Editing a minibinder against a WXG100 family protein

The target is a WXG100 family type VII secretion target from Lachnospiraceae.

Target sequence: MAYHDYNGRITIDDAAAARDIRKIKSAIEKLNDASNSMNQLLSVSSEIKGHTGNAIQSRAQEQKRQLDAMISNLNQTCNAINQTVQKYKRLDREVKAAIEAHR

Starting binder sequence: MSLKEQFIDKLEEALDTLLDVEDPIAYLDNDEIQLKFYENVLKLFDLLDEAEDLFEYPGKPEKKKKRKKKRKKFVRRFRRLRRR

Every structure and binding outcome here is a computer prediction, not a measurement.

Does changing Asn40 to Leu, in the binder's second helix, favour binding or disfavour it?

Result: Favours it, by prediction, and this mutant becomes the incumbent. Asn40 lay against the target's Gln66 and hydrogen-bonded to the backbone of Leu67. Leucine gives up that bond and rests on Leu67 instead, so nonpolar contact probably suits this spot better.

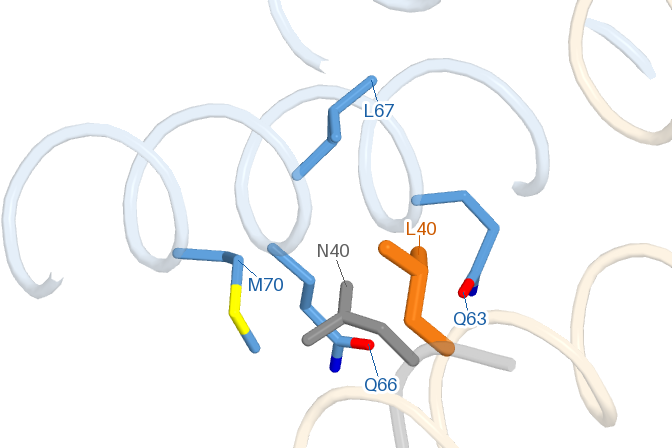
Asn40 to Leu beside target Gln63, Gln66, Leu67 and Met70, with the old side chain gray, the new one orange and the target's residues blue. Only one of the repeated predictions is pictured each time, with dashes for its possible hydrogen bonds; the text follows the consensus of the predictions, so the two can differ.

Does Lys4 to Glu, in the binder's first helix, leave the target bound more firmly than the incumbent does?

Result: Yes, more firmly in the model, and the edit joins Leu40 in the incumbent. Lysine leaned on the target's Ile48, which glutamate only grazes, so the contacts don't explain the gain.

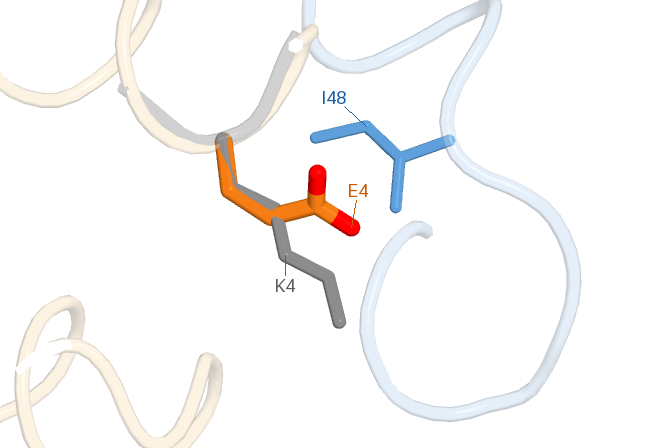
Lys4 to Glu beside target Ile48.

Do the binder edits Glu4 to Phe, Leu28 to Val and Phe55 to Leu together improve or worsen binding?

Result: They worsen predicted binding and are dropped. The binder adopts a different pose, with position 28 leaving the target's Ile24 for Ala80 and Ile81, and Phe4 just brushing Leu41. Phe55 covered the target's Ile48, Thr52 and Ile56, but Leu55 finds no lasting partner. Losing that cover may matter, though no single edit can be blamed.

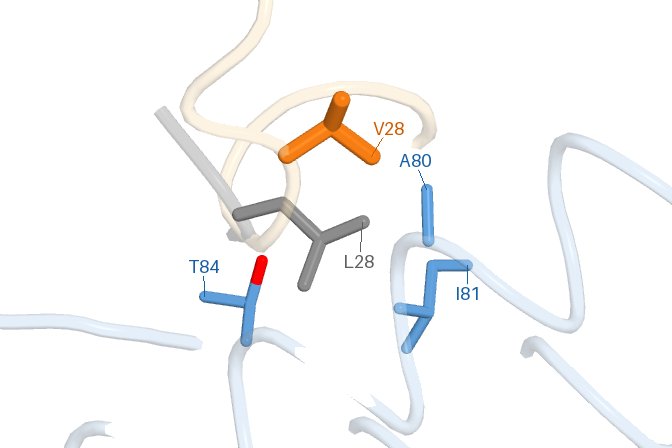
Leu28 to Val near target Ala80, Ile81 and Thr84, with the old binder laid onto the new pose.

Could Lys36 to Ala, in the binder's second helix, weaken the interaction?

Result: Yes, it likely does, and Lys36 stays. Both side chains merely skim the target's Met70, and the binder's Ile25 even gains contact with the target's Leu74. The contacts leave this loss unexplained.

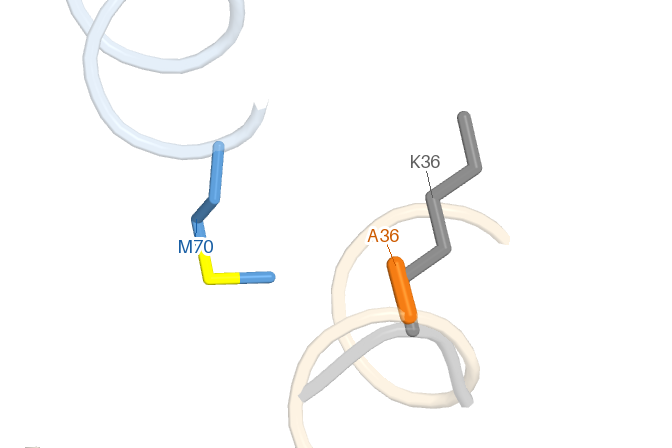
Lys36 to Ala beside target Met70.

Do Glu4 to Asp, Tyr27 to His and Phe55 to Asn in the binder favour binding or disfavour it?

Result: They strongly disfavour it in the model, and the incumbent stands. Asp4 grazes the target's Ile48 as glutamate did, but His27 loses tyrosine's contact with Lys23, and Asn55 lets go of Ile48, Thr52 and Ile56. A small polar amide is plausibly a poor cover for that largely nonpolar patch, although the edits are not separated.

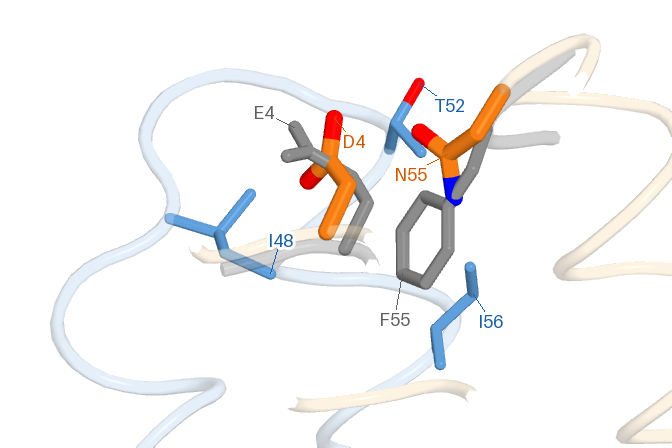
Phe55 to Asn and Glu4 to Asp near target Ile48, Thr52 and Ile56.

Is the target held more firmly after the binder edits Phe7 to Trp, Lys10 to Glu and Pro24 to Glu?

Result: No, less firmly by prediction, so the set is discarded. Trp7 keeps phenylalanine's contacts with the target's Leu41, Ser45 and Ile56, adding Val44 and a hydrogen bond to the Leu41 backbone. Glu24 stays against the target's Ala27 and adds a hydrogen bond to Ser26 and a salt bridge with Lys30. Glu10, however, loses lysine's hydrogen bond to the target's Gln40. That loss or tryptophan's bulk might outweigh the gains.

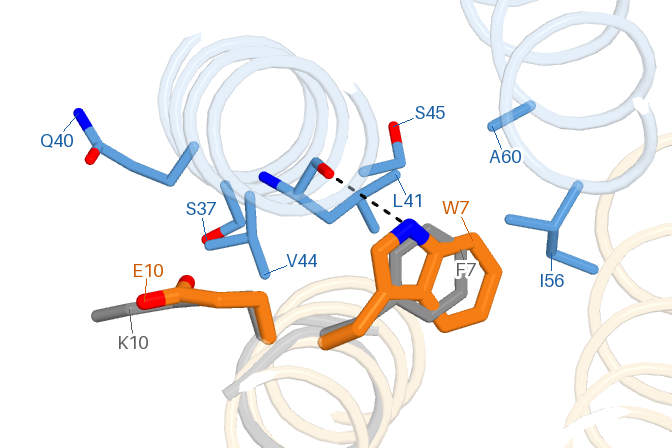
Phe7 to Trp and Lys10 to Glu among target Gln40, Leu41, Val44, Ser45 and Ile56.

Do the binder edits Thr17 to Val, Leu18 to Ile and Leu28 to Asp improve or worsen binding?

Result: Neither; the prediction looks neutral, and they are not kept. Val17 meets the target's Lys30 and Ala34 as threonine did, while Ile18 keeps Ala34 and adds Leu67. Charged Asp28 abandons the target's nonpolar Ile24. Gains and losses may cancel.

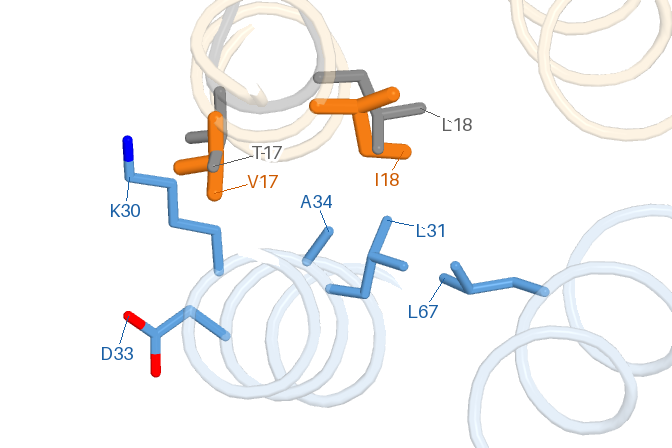
Thr17 to Val and Leu18 to Ile near target Lys30, Ala34 and Leu67.

Could the binder edit Lys36 to Trp weaken the interaction?

Result: Unlikely; it is expected to stay similar, and the incumbent remains. Where lysine skimmed the target's Met70, the large ring spreads across Ala69, Met70 and Asn73 and hydrogen-bonds to Gln66. More contact does not automatically bring a better prediction.

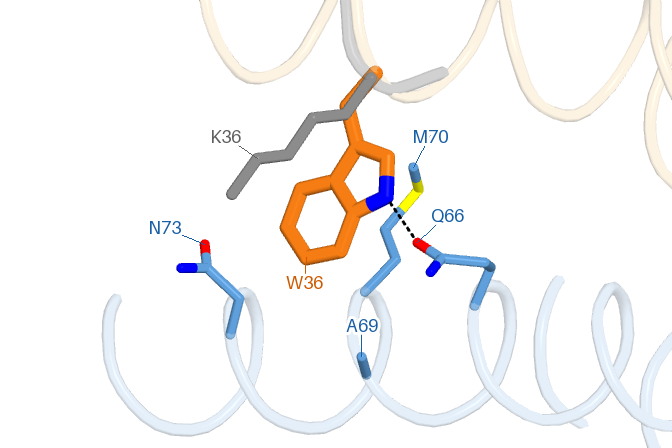
Lys36 to Trp against target Gln66, Ala69, Met70 and Asn73.

Does Leu44 to Phe, in the binder's second helix, favour binding or disfavour it?

Result: Neither, the model suggests, so leucine stays. Phenylalanine keeps the target's Met38 and Gln63 and reaches Leu67, while the binder's Phe37 and Leu47 lose touch with Met70 and Ile56, respectively. The site seems to accept either hydrophobic side chain.

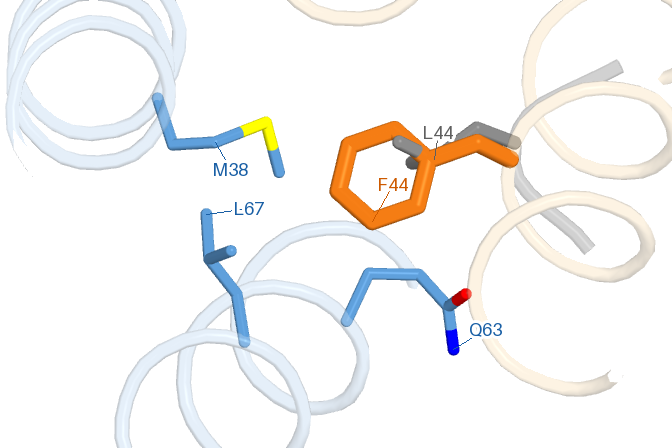
Leu44 to Phe beside target Met38, Gln63 and Leu67.

Does a binder mutant with Gln6 to Val, Phe7 to Trp and Phe55 to Lys grip more firmly than the incumbent?

Result: No, far less firmly by prediction, and it is set aside. The pose shifts, and Val6 keeps little of glutamine's contact with the target's Val44. Trp7 adds hydrogen bonds to the target's Ser45 and Leu41 backbone, but Lys55 comes away from Ile48, Thr52 and Ile56. Losing Phe55 is again a suspect, though always alongside other edits.

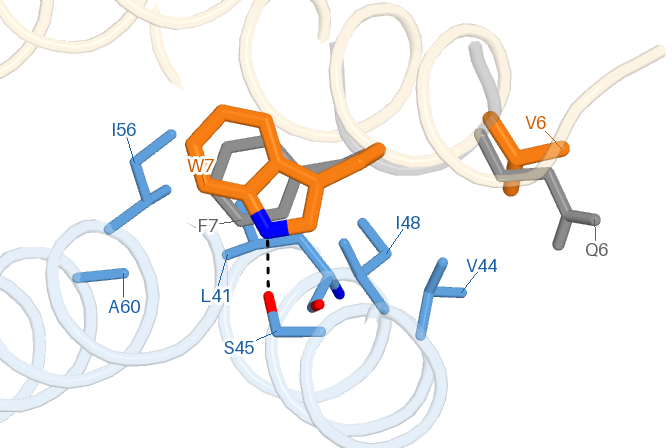
Phe7 to Trp and Gln6 to Val near target Leu41, Val44, Ser45 and Ile56.

Does Gln6 to Tyr alone, in the binder's first helix, improve or worsen binding?

Result: It worsens predicted binding, so Gln6 stays. Tyrosine keeps the target's Val44 and adds Gln40, while the binder's distant Ala51 loses the target's Ile56. The ring may nudge the helices out of place, but the contacts give no clear explanation.

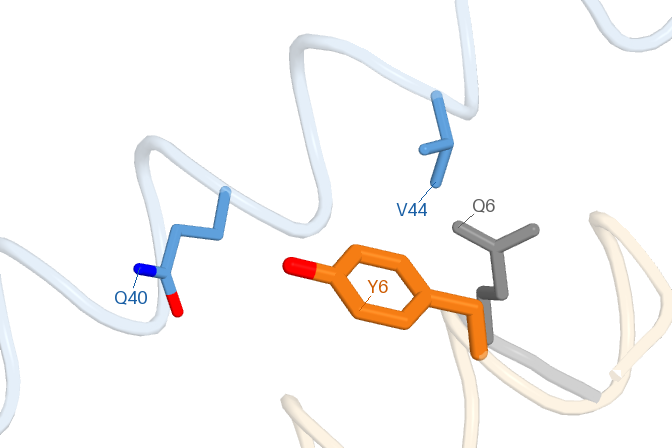
Gln6 to Tyr beside target Gln40 and Val44.

Could the binder edits Thr17 to Tyr, Pro24 to Glu and Glu50 to Asp weaken the interaction?

Result: Unlikely; they should strengthen it, and all three enter the incumbent. Tyr17 keeps the target's Ala34 and trades Lys30 for Asp33. Glu24 again bonds with the target's Ser26 and Lys30, and Asp50 preserves the salt bridge with Arg59. The binder's Asp20 also pairs with Lys30, and its Glu13 hydrogen-bonds to the target's Ser37. This polar network may help, but Glu24 also appeared in a losing mutant, so credit belongs to the set.

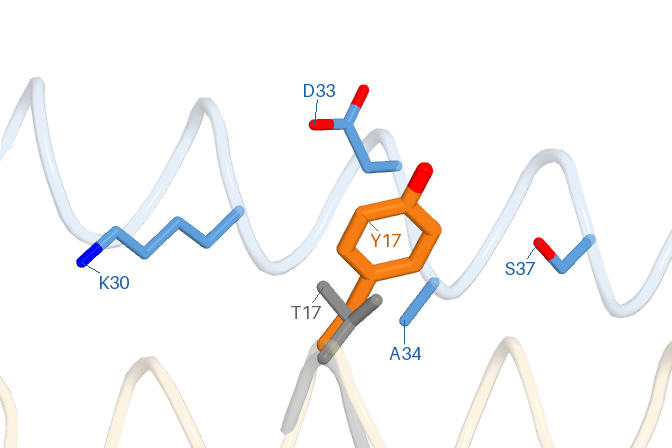
Thr17 to Tyr near target Lys30, Asp33, Ala34 and Ser37.

Does the binder edit Asp20 to Ser favour binding or disfavour it?

Result: Neither, it seems from the prediction, and Asp20 is retained. Serine loses both the salt bridge and a backbone hydrogen bond to the target's Lys30. Perhaps the binder's Glu24 is partner enough for that lysine.

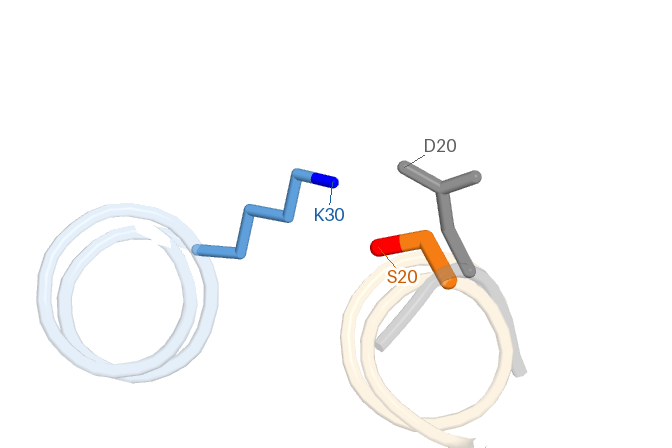
Asp20 to Ser beside target Lys30.

Do Glu4 to Phe, Phe7 to Val and Tyr17 to Lys in the binder leave the target bound more firmly?

Result: No, about as firmly in the model, and the incumbent is unchanged. Phe4 settles onto the target's Ile48. The smaller Val7 keeps Leu41 and gains Val44, but no longer reaches Ser45 or Ile56. Lys17 adds a salt bridge with the target's Asp33 and a hydrogen bond to Ser37, possibly offsetting the lost packing.

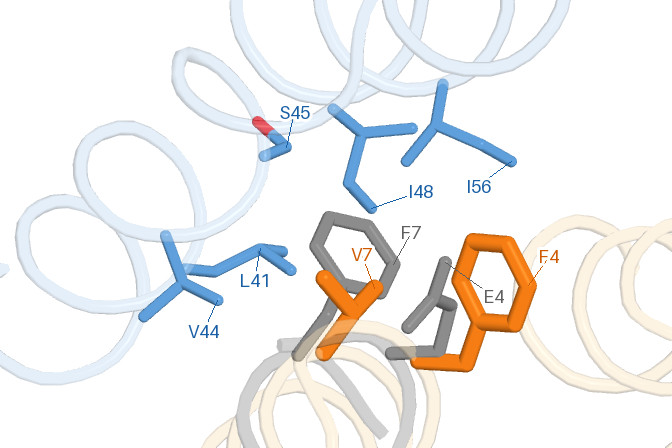
Phe7 to Val and Glu4 to Phe near target Leu41, Val44, Ser45, Ile48 and Ile56.

Does Leu54 to Met, in the binder's second helix, improve or worsen binding?

Result: Neither; it is predicted to be neutral, and leucine stays. Both lie against the target's Thr52 and Ile56, as suits nonpolar side chains of similar size.

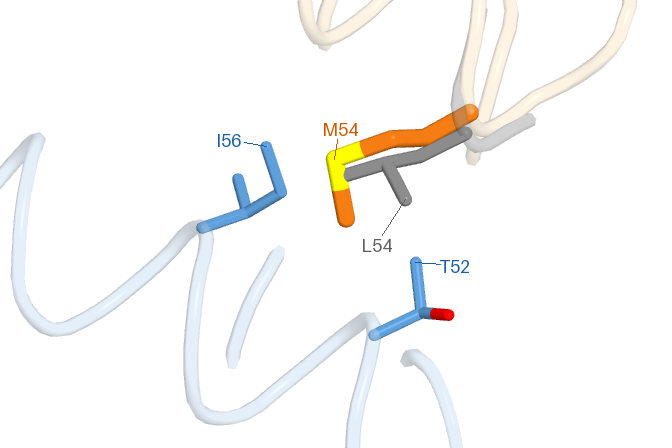
Leu54 to Met beside target Thr52 and Ile56.

Could the binder edit Leu28 to Val, by itself, weaken the interaction?

Result: Unlikely; it should stay similar, and the edit is not adopted. Valine keeps the target's Ile24 and adds Leu74. This hints that Val28 alone did not cause the earlier change of pose, although the incumbent has since changed.

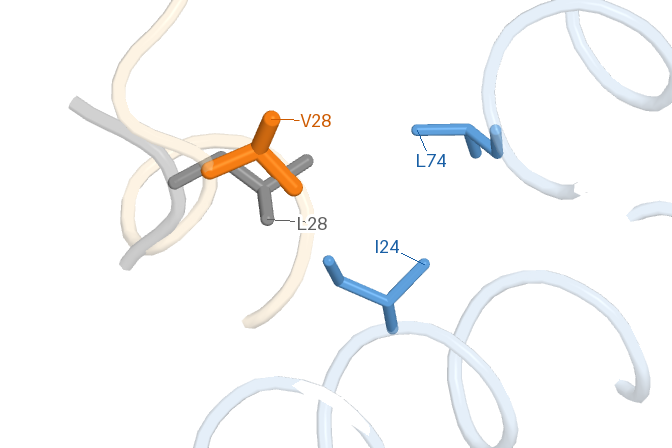
Leu28 to Val beside target Ile24 and Leu74.

The best design carries Lys4 to Glu, Thr17 to Tyr, Pro24 to Glu, Asn40 to Leu and Glu50 to Asp. It is predicted to bind far better than the start, with a confidently modelled interface.

Final binder sequence: MSLEEQFIDKLEEALDYLLDVEDEIAYLDNDEIQLKFYELVLKLFDLLDDAEDLFEYPGKPEKKKKRKKKRKKFVRRFRRLRRR

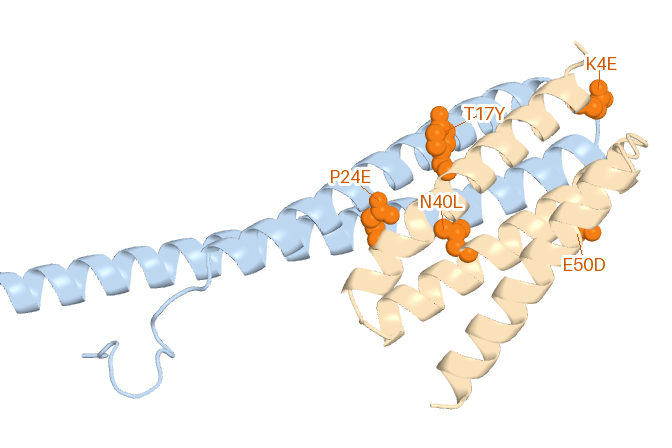
The whole final complex, with the target pale blue, the binder pale orange and side chains that differ from the start as orange spheres.

For this target, the predictions favour a hydrophobic face spanning both binder helices. That means leucine at binder position 40 against the target's Leu67, leucine or phenylalanine at 44 against Met38, and leucine or methionine at 54 against Thr52 and Ile56. Binder position 7 stays nonpolar against the target's Leu41, and Phe55 covers Ile48, Thr52 and Ile56, since every mutant replacing it fares worse.

Around that face, the predictions favour binder Glu4, Lys10 bonding to the target's Gln40 and, as a set, Tyr17 by Asp33, Glu24 by Lys30 and Asp50 by Arg59. They argue against alanine at 36 and tyrosine at 6, and less certainly against tryptophan at 7, which is tried only with other edits. Extra bulk for the sake of extra contact brings no predicted gain at 6, 36 or 44.